Shaping an antibody around the tail of a bacterial sulfur carrier

How do you grip a protein tail with few side chains to hold? The target is a bacterial molybdopterin synthase sulfur carrier subunit, and the site combines a tail of proline, valine, cysteine and glycine with charged patches on either side. A binder has to accommodate exposed backbone, nonpolar surface and both kinds of charge.

Target sequence: MKIVIYHYGAFRKLGDRTDLDLPAPATIGEIRMSLIERWGESHQLLIEDSALANMTDILPDEFVIDDHCALSVLPPVCGG

Starting antibody Fv: VH: EVQLEESGGGLVTPGGSLRLSCAASGYTFSNYSMSWVRQTPEKRLEWVAFIAYRLGRTSYPDTVKGRFTISRDDAKNTLYLQMSSLQSEDTAMYYCTRDDYGGMGYWGRGTTLTVSS VL: QAVVTQESALTTSPGETVTLTCRSSTGAITDDNDANWVQEKPDHLFTGLIGATDNLLAGVPVRFSGSLIGGKAALTITGAQTEDEAIYFCALTYERLDVFGGGTKLTVL

Computed backbone of the complex, before any changes:
Amino acid sequence: MKIVIYHYGAFRKLGDRTDLDLPAPATIGEIRMSLIERWGESHQLLIEDSALANMTDILPDEFVIDDHCALSVLPPVCGG
Amino acid sequence: EVQLEESGGGLVTPGGSLRLSCAASGYTFSNYSMSWVRQTPEKRLEWVAFIAYRLGRTSYPDTVKGRFTISRDDAKNTLYLQMSSLQSEDTAMYYCTRDDYGGMGYWGRGTTLTVSS
Amino acid sequence: QAVVTQESALTTSPGETVTLTCRSSTGAITDDNDANWVQEKPDHLFTGLIGATDNLLAGVPVRFSGSLIGGKAALTITGAQTEDEAIYFCALTYERLDVFGGGTKLTVL
């Protein structure tokens, strides 16, 4: 399945978005690990502290994605 | 409706310790990173502590590092700031803020710390 | 260490457009320096207006907007209202360190 992750805040230095192609199903936690693998250890802290969200909600790491979707990666603002 | 309420401020002598609390309601507390920001008597704002949601990673500016500890209890919807080795420069109104992942959207009404000999 | 500078005071009238600015001592503000705008009203009432330079926060009136202009962060109020009289702070991010400006007192007469 195809996952599009739109970049916000500090993630904008890494372009407008990340495109992932992952087997269905995948958890938000697995998607986060794929972001870390894609961008490397130098961005691990940024990715770990960032929220992954759909159009309406911040999704916990246990949340299951089972079809193509669009997400946002939202880094913290103050001190993070 | 998001509400943040700080408490625990007071008068402390130099070298003393104090713990601030921030009670949160109206949202899923565990989904949001939080910060403490203070306003000095000169009306300057200073960020003093950050705690990430999820893994609870903390960060501090050098001015308070080693003296201040931010923590959270997600079961109680409460944010804490433990302060030690307090000095007169720490006198301020202390606010908790919610990181809305785009800005500091929600602030409490603050609690006052006065450090005076 | 970076210093963030804002106008100390500005005066406007109801219905006018006013722009507040936020400058970094390190030079022009870029995508690496997300700007936040916060409003303080009497009795220590703080509300976030803008995050990530141009993101209008939920519940904030649409007359508020954020941008980059000439290497500075800017808060624009289009059609100022009397209730917009307040102190406005910006904060700039430097590699996960947030630094606040001194605040701008906006008077609406």

Every structure and binding outcome here is a computed prediction, with no affinity measurement behind it. Numbering is sequential along each chain. Antibody residues are labelled heavy or light, and unlabelled residues belong to the target.

The starting design, our first lead, surrounds the P76 to G80 tail with heavy W47, heavy F50 and heavy D99. Heavy R54 and heavy R57 pair with target acids, while light D34 pairs with R12.

In round 1, heavy F50Y/R57S/Y101W is predicted to be detrimental to binding. Heavy S57 offers one hydrogen bond to D49 where arginine made salt bridges to E48 and D49. Heavy Y50 loses the tail glycines, and heavy W101 trades I58 for A53. The lost charge pairing is one plausible cost.

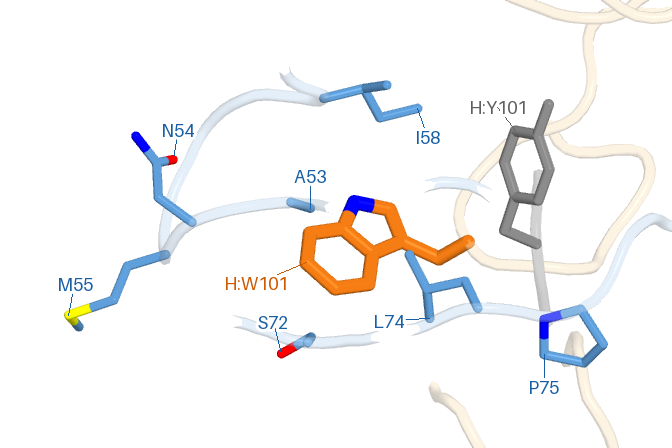
Heavy Y101W near A53, I58 and L74, with the old side chain gray, the new one orange and target residues blue. These views use one predicted model apiece and draw its polar contacts as dashes; the text counts only contacts that most of the models share.

Round 2, heavy Y53W/L55W with light D32L, weakens modelled binding. Heavy W53 bonds to the D49 backbone but gives up tyrosine's contacts with R32, S50 and A51. Heavy W55 only grazes E48, and light L32 stays against K13. The bigger rings apparently find less to hold.

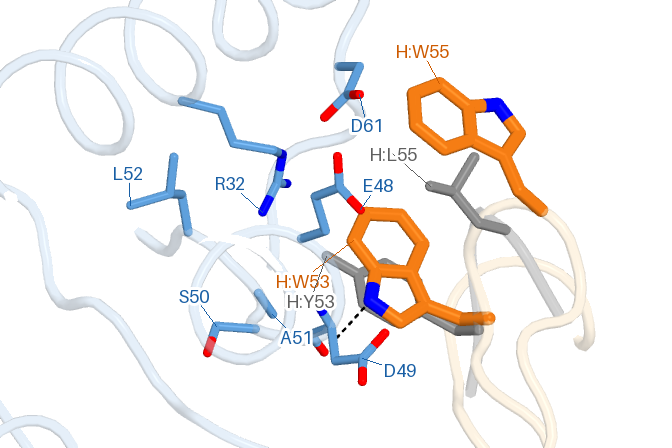
Heavy Y53W/L55W beside R32 and the E48 to A51 stretch.

When round 3 introduces heavy S33D/D99E with light D34F, predicted binding is greatly weakened. The complex cannot be placed reliably, so new contacts are unknown. The mutations alter two neighbours of P76 and remove the acid paired with R12.

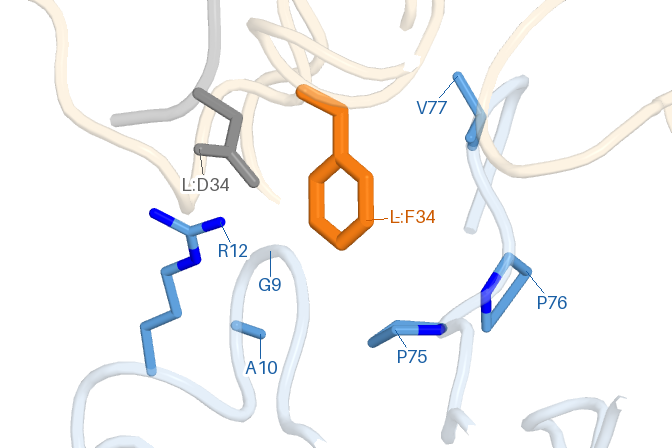
Light D34F near G9, R12 and P76.

Relative to the current lead, round 4's heavy F50G with light D98N makes the computed interaction weaker. Light N98 gains a hydrogen bond to the V77 backbone, but glycine strips away the ring that lay along P76, C78, G79 and G80. That probably leaves the tail poorly supported.

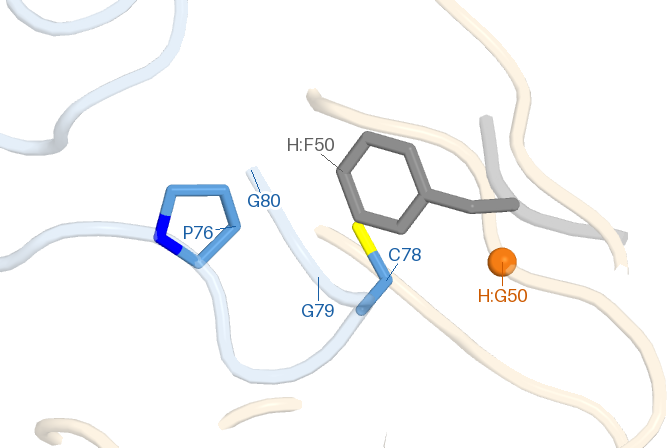
Heavy F50G beside P76, C78, G79 and G80.

In round 5, heavy S33Q/Y53F with light D98E is expected to hurt binding. Heavy F53 keeps A51 but loses the hydrogen bonds to R32 and S50, and heavy Q33 makes only glancing contact. Light E98 adds V77, while heavy F50 slips off the tail glycines. No single culprit stands out.

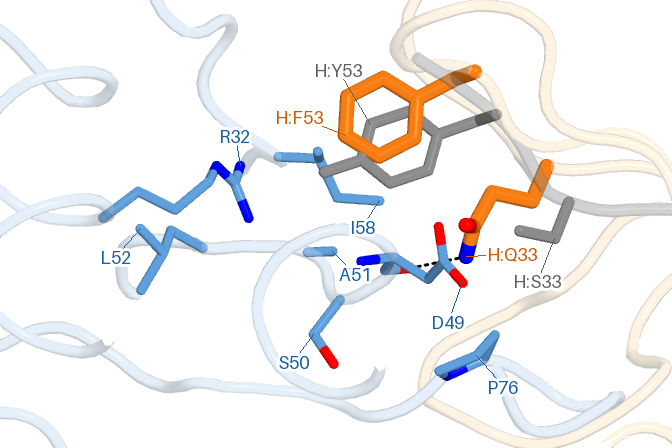
Heavy S33Q/Y53F among R32, D49, S50, A51 and P76.

Round 6, heavy A52Y with light D34E, sharply weakens predicted binding and leaves no dependable pose. Alanine sat directly against D49, so a tyrosine may not fit. The longer acid could also be awkward between R12 and the tail.

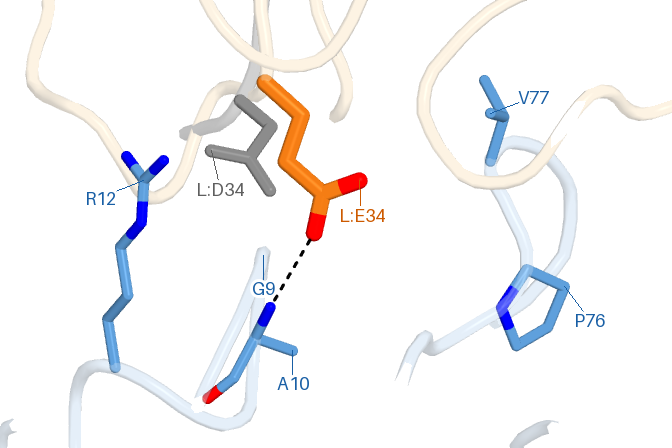
Light D34E near G9, R12, P76 and V77.

With heavy S35D/L55I and light R96L in round 7, modelled binding is weakened. Heavy D35 moves against C78, heavy I55 keeps E48, and light L96 retains only the faintest touch on G80, where arginine also brushed L45, D49 and G79. Placing a charge against the tail's cysteine may be costly.

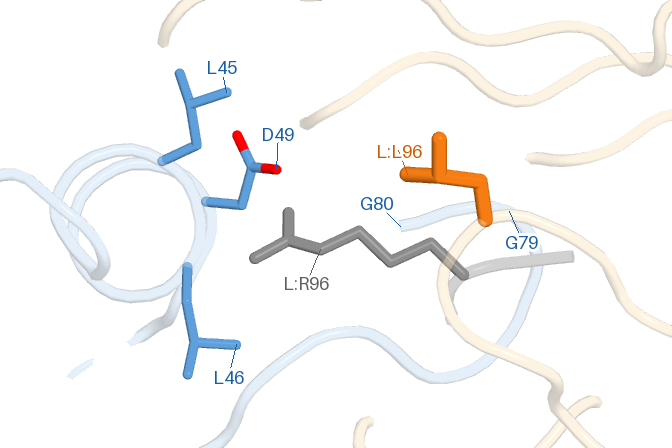
Light R96L near L45, D49, G79 and G80.

In round 8, heavy Y32W with light D34Q makes the predicted interaction stronger, and this becomes the current lead. Heavy W32 meets I58 as tyrosine did. Light Q34 gives up the R12 salt bridge but hydrogen bonds to the backbone of A10, P76 and V77, while light D31 and light D54 take over R12. Light T93 also bonds to the V77 backbone. An amide can both donate and accept hydrogen bonds, which suits exposed backbone, though the two mutations are not tested separately.

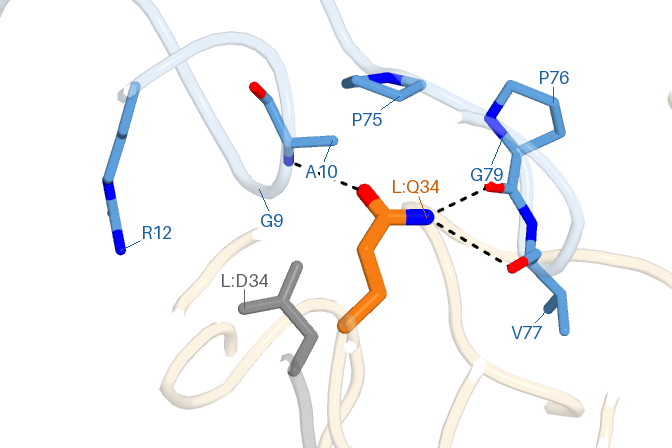
Light D34Q among G9, A10, R12, P76 and V77.

Applied to this new lead, round 9's heavy L55G/R57Y is predicted to be very detrimental. No trustworthy pose emerges. The pair removes the leucine against E48 and the arginine paired with D49, presumably loosening the hold on this acidic patch.

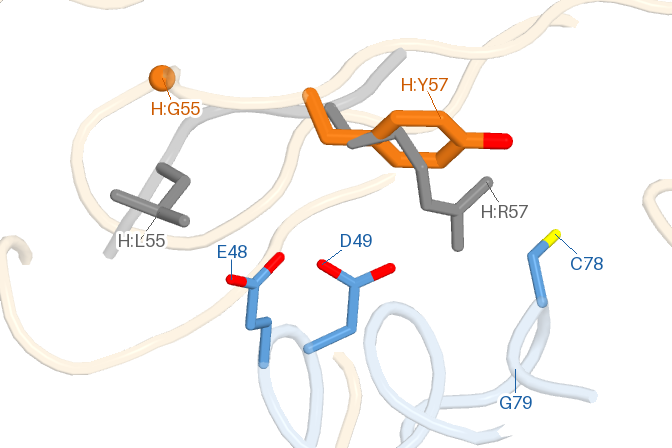
Heavy L55G/R57Y laid onto the earlier design's pose, near E48 and D49.

Round 10, light D31S/D32Y/Q34N, greatly weakens computed binding. Light S31 cannot maintain the R12 salt bridge, and the shorter light N34 bonds to A10 but no longer to P76 or V77. Light Y32 adds contact with A10 alongside K13, evidently too little to compensate.

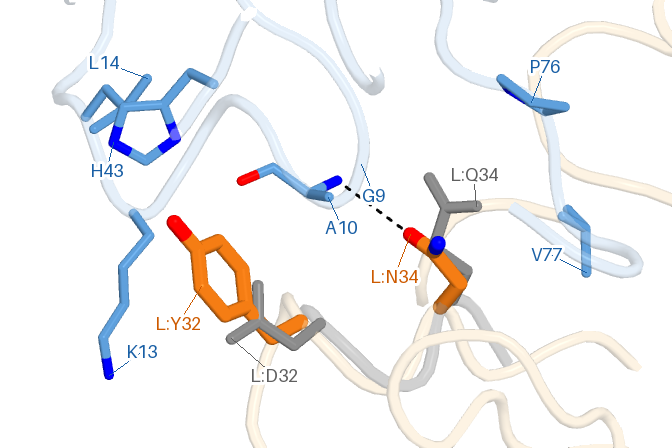
Light D32Y/Q34N near A10, K13, P76 and V77.

When heavy D99L and light T93S enter in round 11, predicted binding is weakened. Both original residues hydrogen bond to the V77 backbone, and both bonds disappear. Heavy L99 rests against V77 and C78, and new bonds reach the C78 backbone from elsewhere, but V77 seems to need its polar partners.

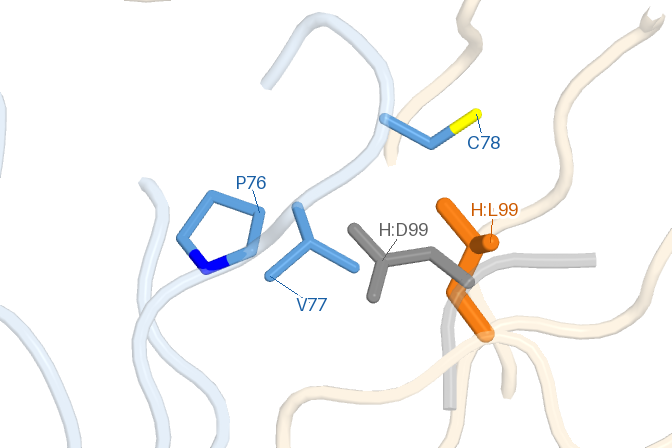
Heavy D99L beside P76, V77 and C78.

In round 12, heavy G103Y with light D31E makes the modelled interaction much weaker. Heavy Y103 only skims V77, as glycine did. Light E31 keeps its charge yet finds no lasting contact, and light D54 lets go of R12 too. Geometry appears to matter as much as charge here.

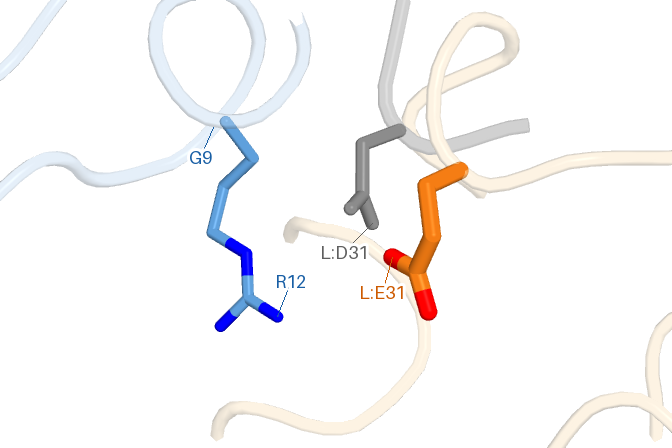
Light D31E beside G9 and R12.

Round 13's heavy G102Y with light D32L/R96L is predicted to be unfavorable. Heavy Y102 reaches Y8 and L74 but loses glycine's backbone hydrogen bond with P75. Light L32 shifts from K13 to R12, light L96 from C78 to G80, and light Q34 loses its bonds to A10 and P76. The added surface seems a poor trade for those bonds.

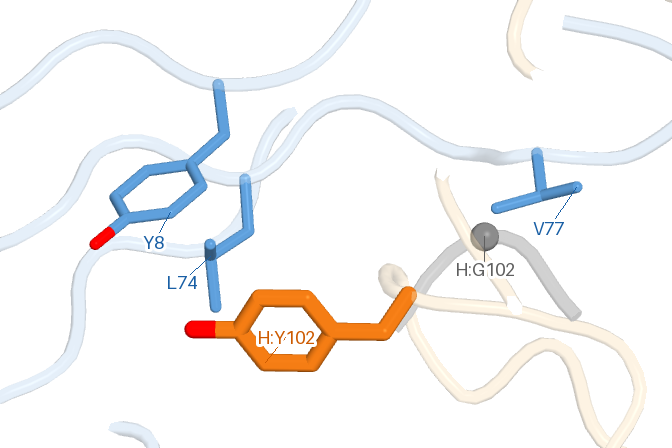
Heavy G102Y near Y8, L74 and V77, with the old binder laid onto the new pose.

Round 14, heavy Y53F with light Q34M/D98F, improves predicted binding and becomes the current lead. Light M34 exchanges glutamine's hydrogen bonds for a fit against G9, A10 and P75. Light F98 covers V77 as well as C78, and heavy F53 stays on S50 and A51 without its hydrogen bonds. Better nonpolar enclosure of the tail is a plausible reason. Heavy Y53F also featured in round 5's loss, so its own effect is unclear.

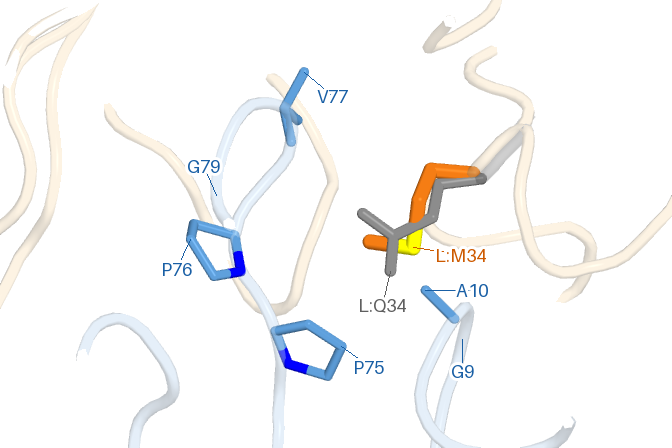
Light Q34M among G9, A10, P75 and V77.

With heavy F50I/F53P and light D31H in round 15, expected binding drops steeply and the pose becomes uncertain. Two rings leave the interface, one from P76 and C78 and one from S50 and A51, along with an acid holding R12. Proline may also distort the loop.

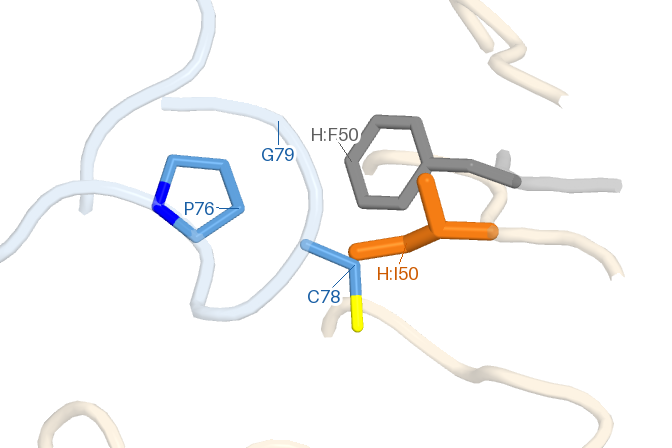
Heavy F50I beside P76, C78 and G79.

In round 16, heavy R54E with light F98W makes the computed interaction far weaker, with no reliable pose. Heavy R54 sits near the like-charged R32, so reversal looks attractive, but it also pairs with D61 and bonds to the E48 backbone. Glutamate would probably repel D61, and tryptophan may crowd the tail.

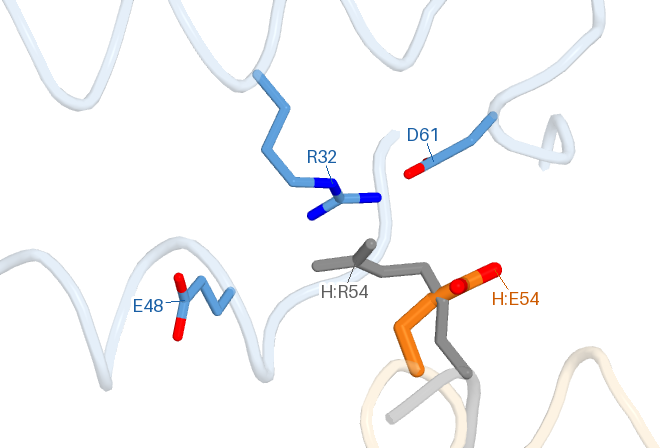
Heavy R54E among R32, E48 and D61.

Round 17's heavy R57W with light R96L is predicted to be highly detrimental, again without a settled pose. Tryptophan cannot reproduce the salt bridges to E48 and D49, and leucine replaces the arginine lying against G80.

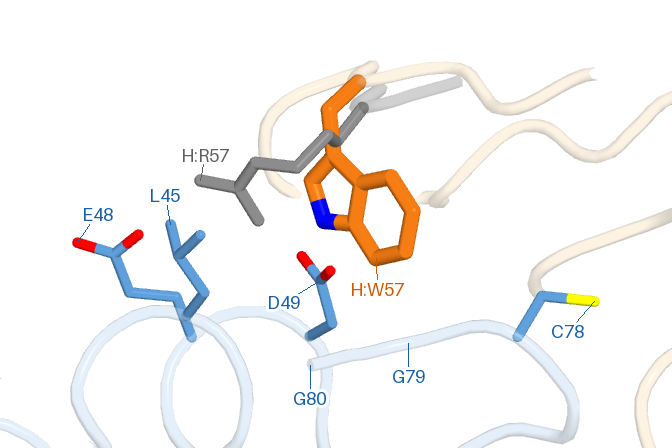
Heavy R57W laid onto the earlier design's pose, near E48, D49 and the tail.

The best design overall comes from round 14 and carries heavy Y32W/Y53F with light D34M/D98F. It is predicted to bind far better than the start, with moderate confidence in its modelled interface.

Final sequence: VH: EVQLEESGGGLVTPGGSLRLSCAASGYTFSNWSMSWVRQTPEKRLEWVAFIAFRLGRTSYPDTVKGRFTISRDDAKNTLYLQMSSLQSEDTAMYYCTRDDYGGMGYWGRGTTLTVSS VL: QAVVTQESALTTSPGETVTLTCRSSTGAITDDNMANWVQEKPDHLFTGLIGATDNLLAGVPVRFSGSLIGGKAALTITGAQTEDEAIYFCALTYERLFVFGGGTKLTVL

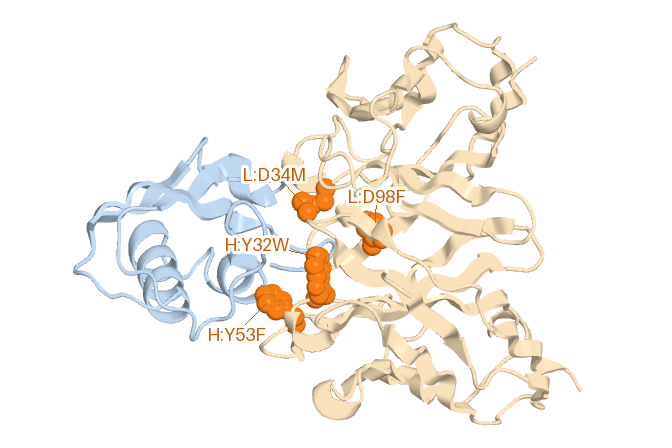
The final complex, with the target pale blue, the binder pale orange and side chains that differ from the start as orange spheres.

So what does this target want? Since every round combines mutations, the preferences are inferences. The predictions favor aromatic walls around the tail at heavy W47, heavy F50 and light F98, with heavy D99 and light T93 bonding to the V77 backbone. Light position 34 appears to suit a flexible, neutral side chain as long as glutamine or methionine. Rings at heavy positions 32, 53 and 101 cover I58, S50, A51 and L74.

On the flanks, the predictions favor matched charges: heavy R54 for D61, heavy R57 for E48 and D49, and light D31, light D32 and light D54 for R12 and K13. They argue against removing those charges, lengthening light D31, stripping the ring from heavy F50, or forcing bulk into heavy A52, heavy G102 and heavy G103.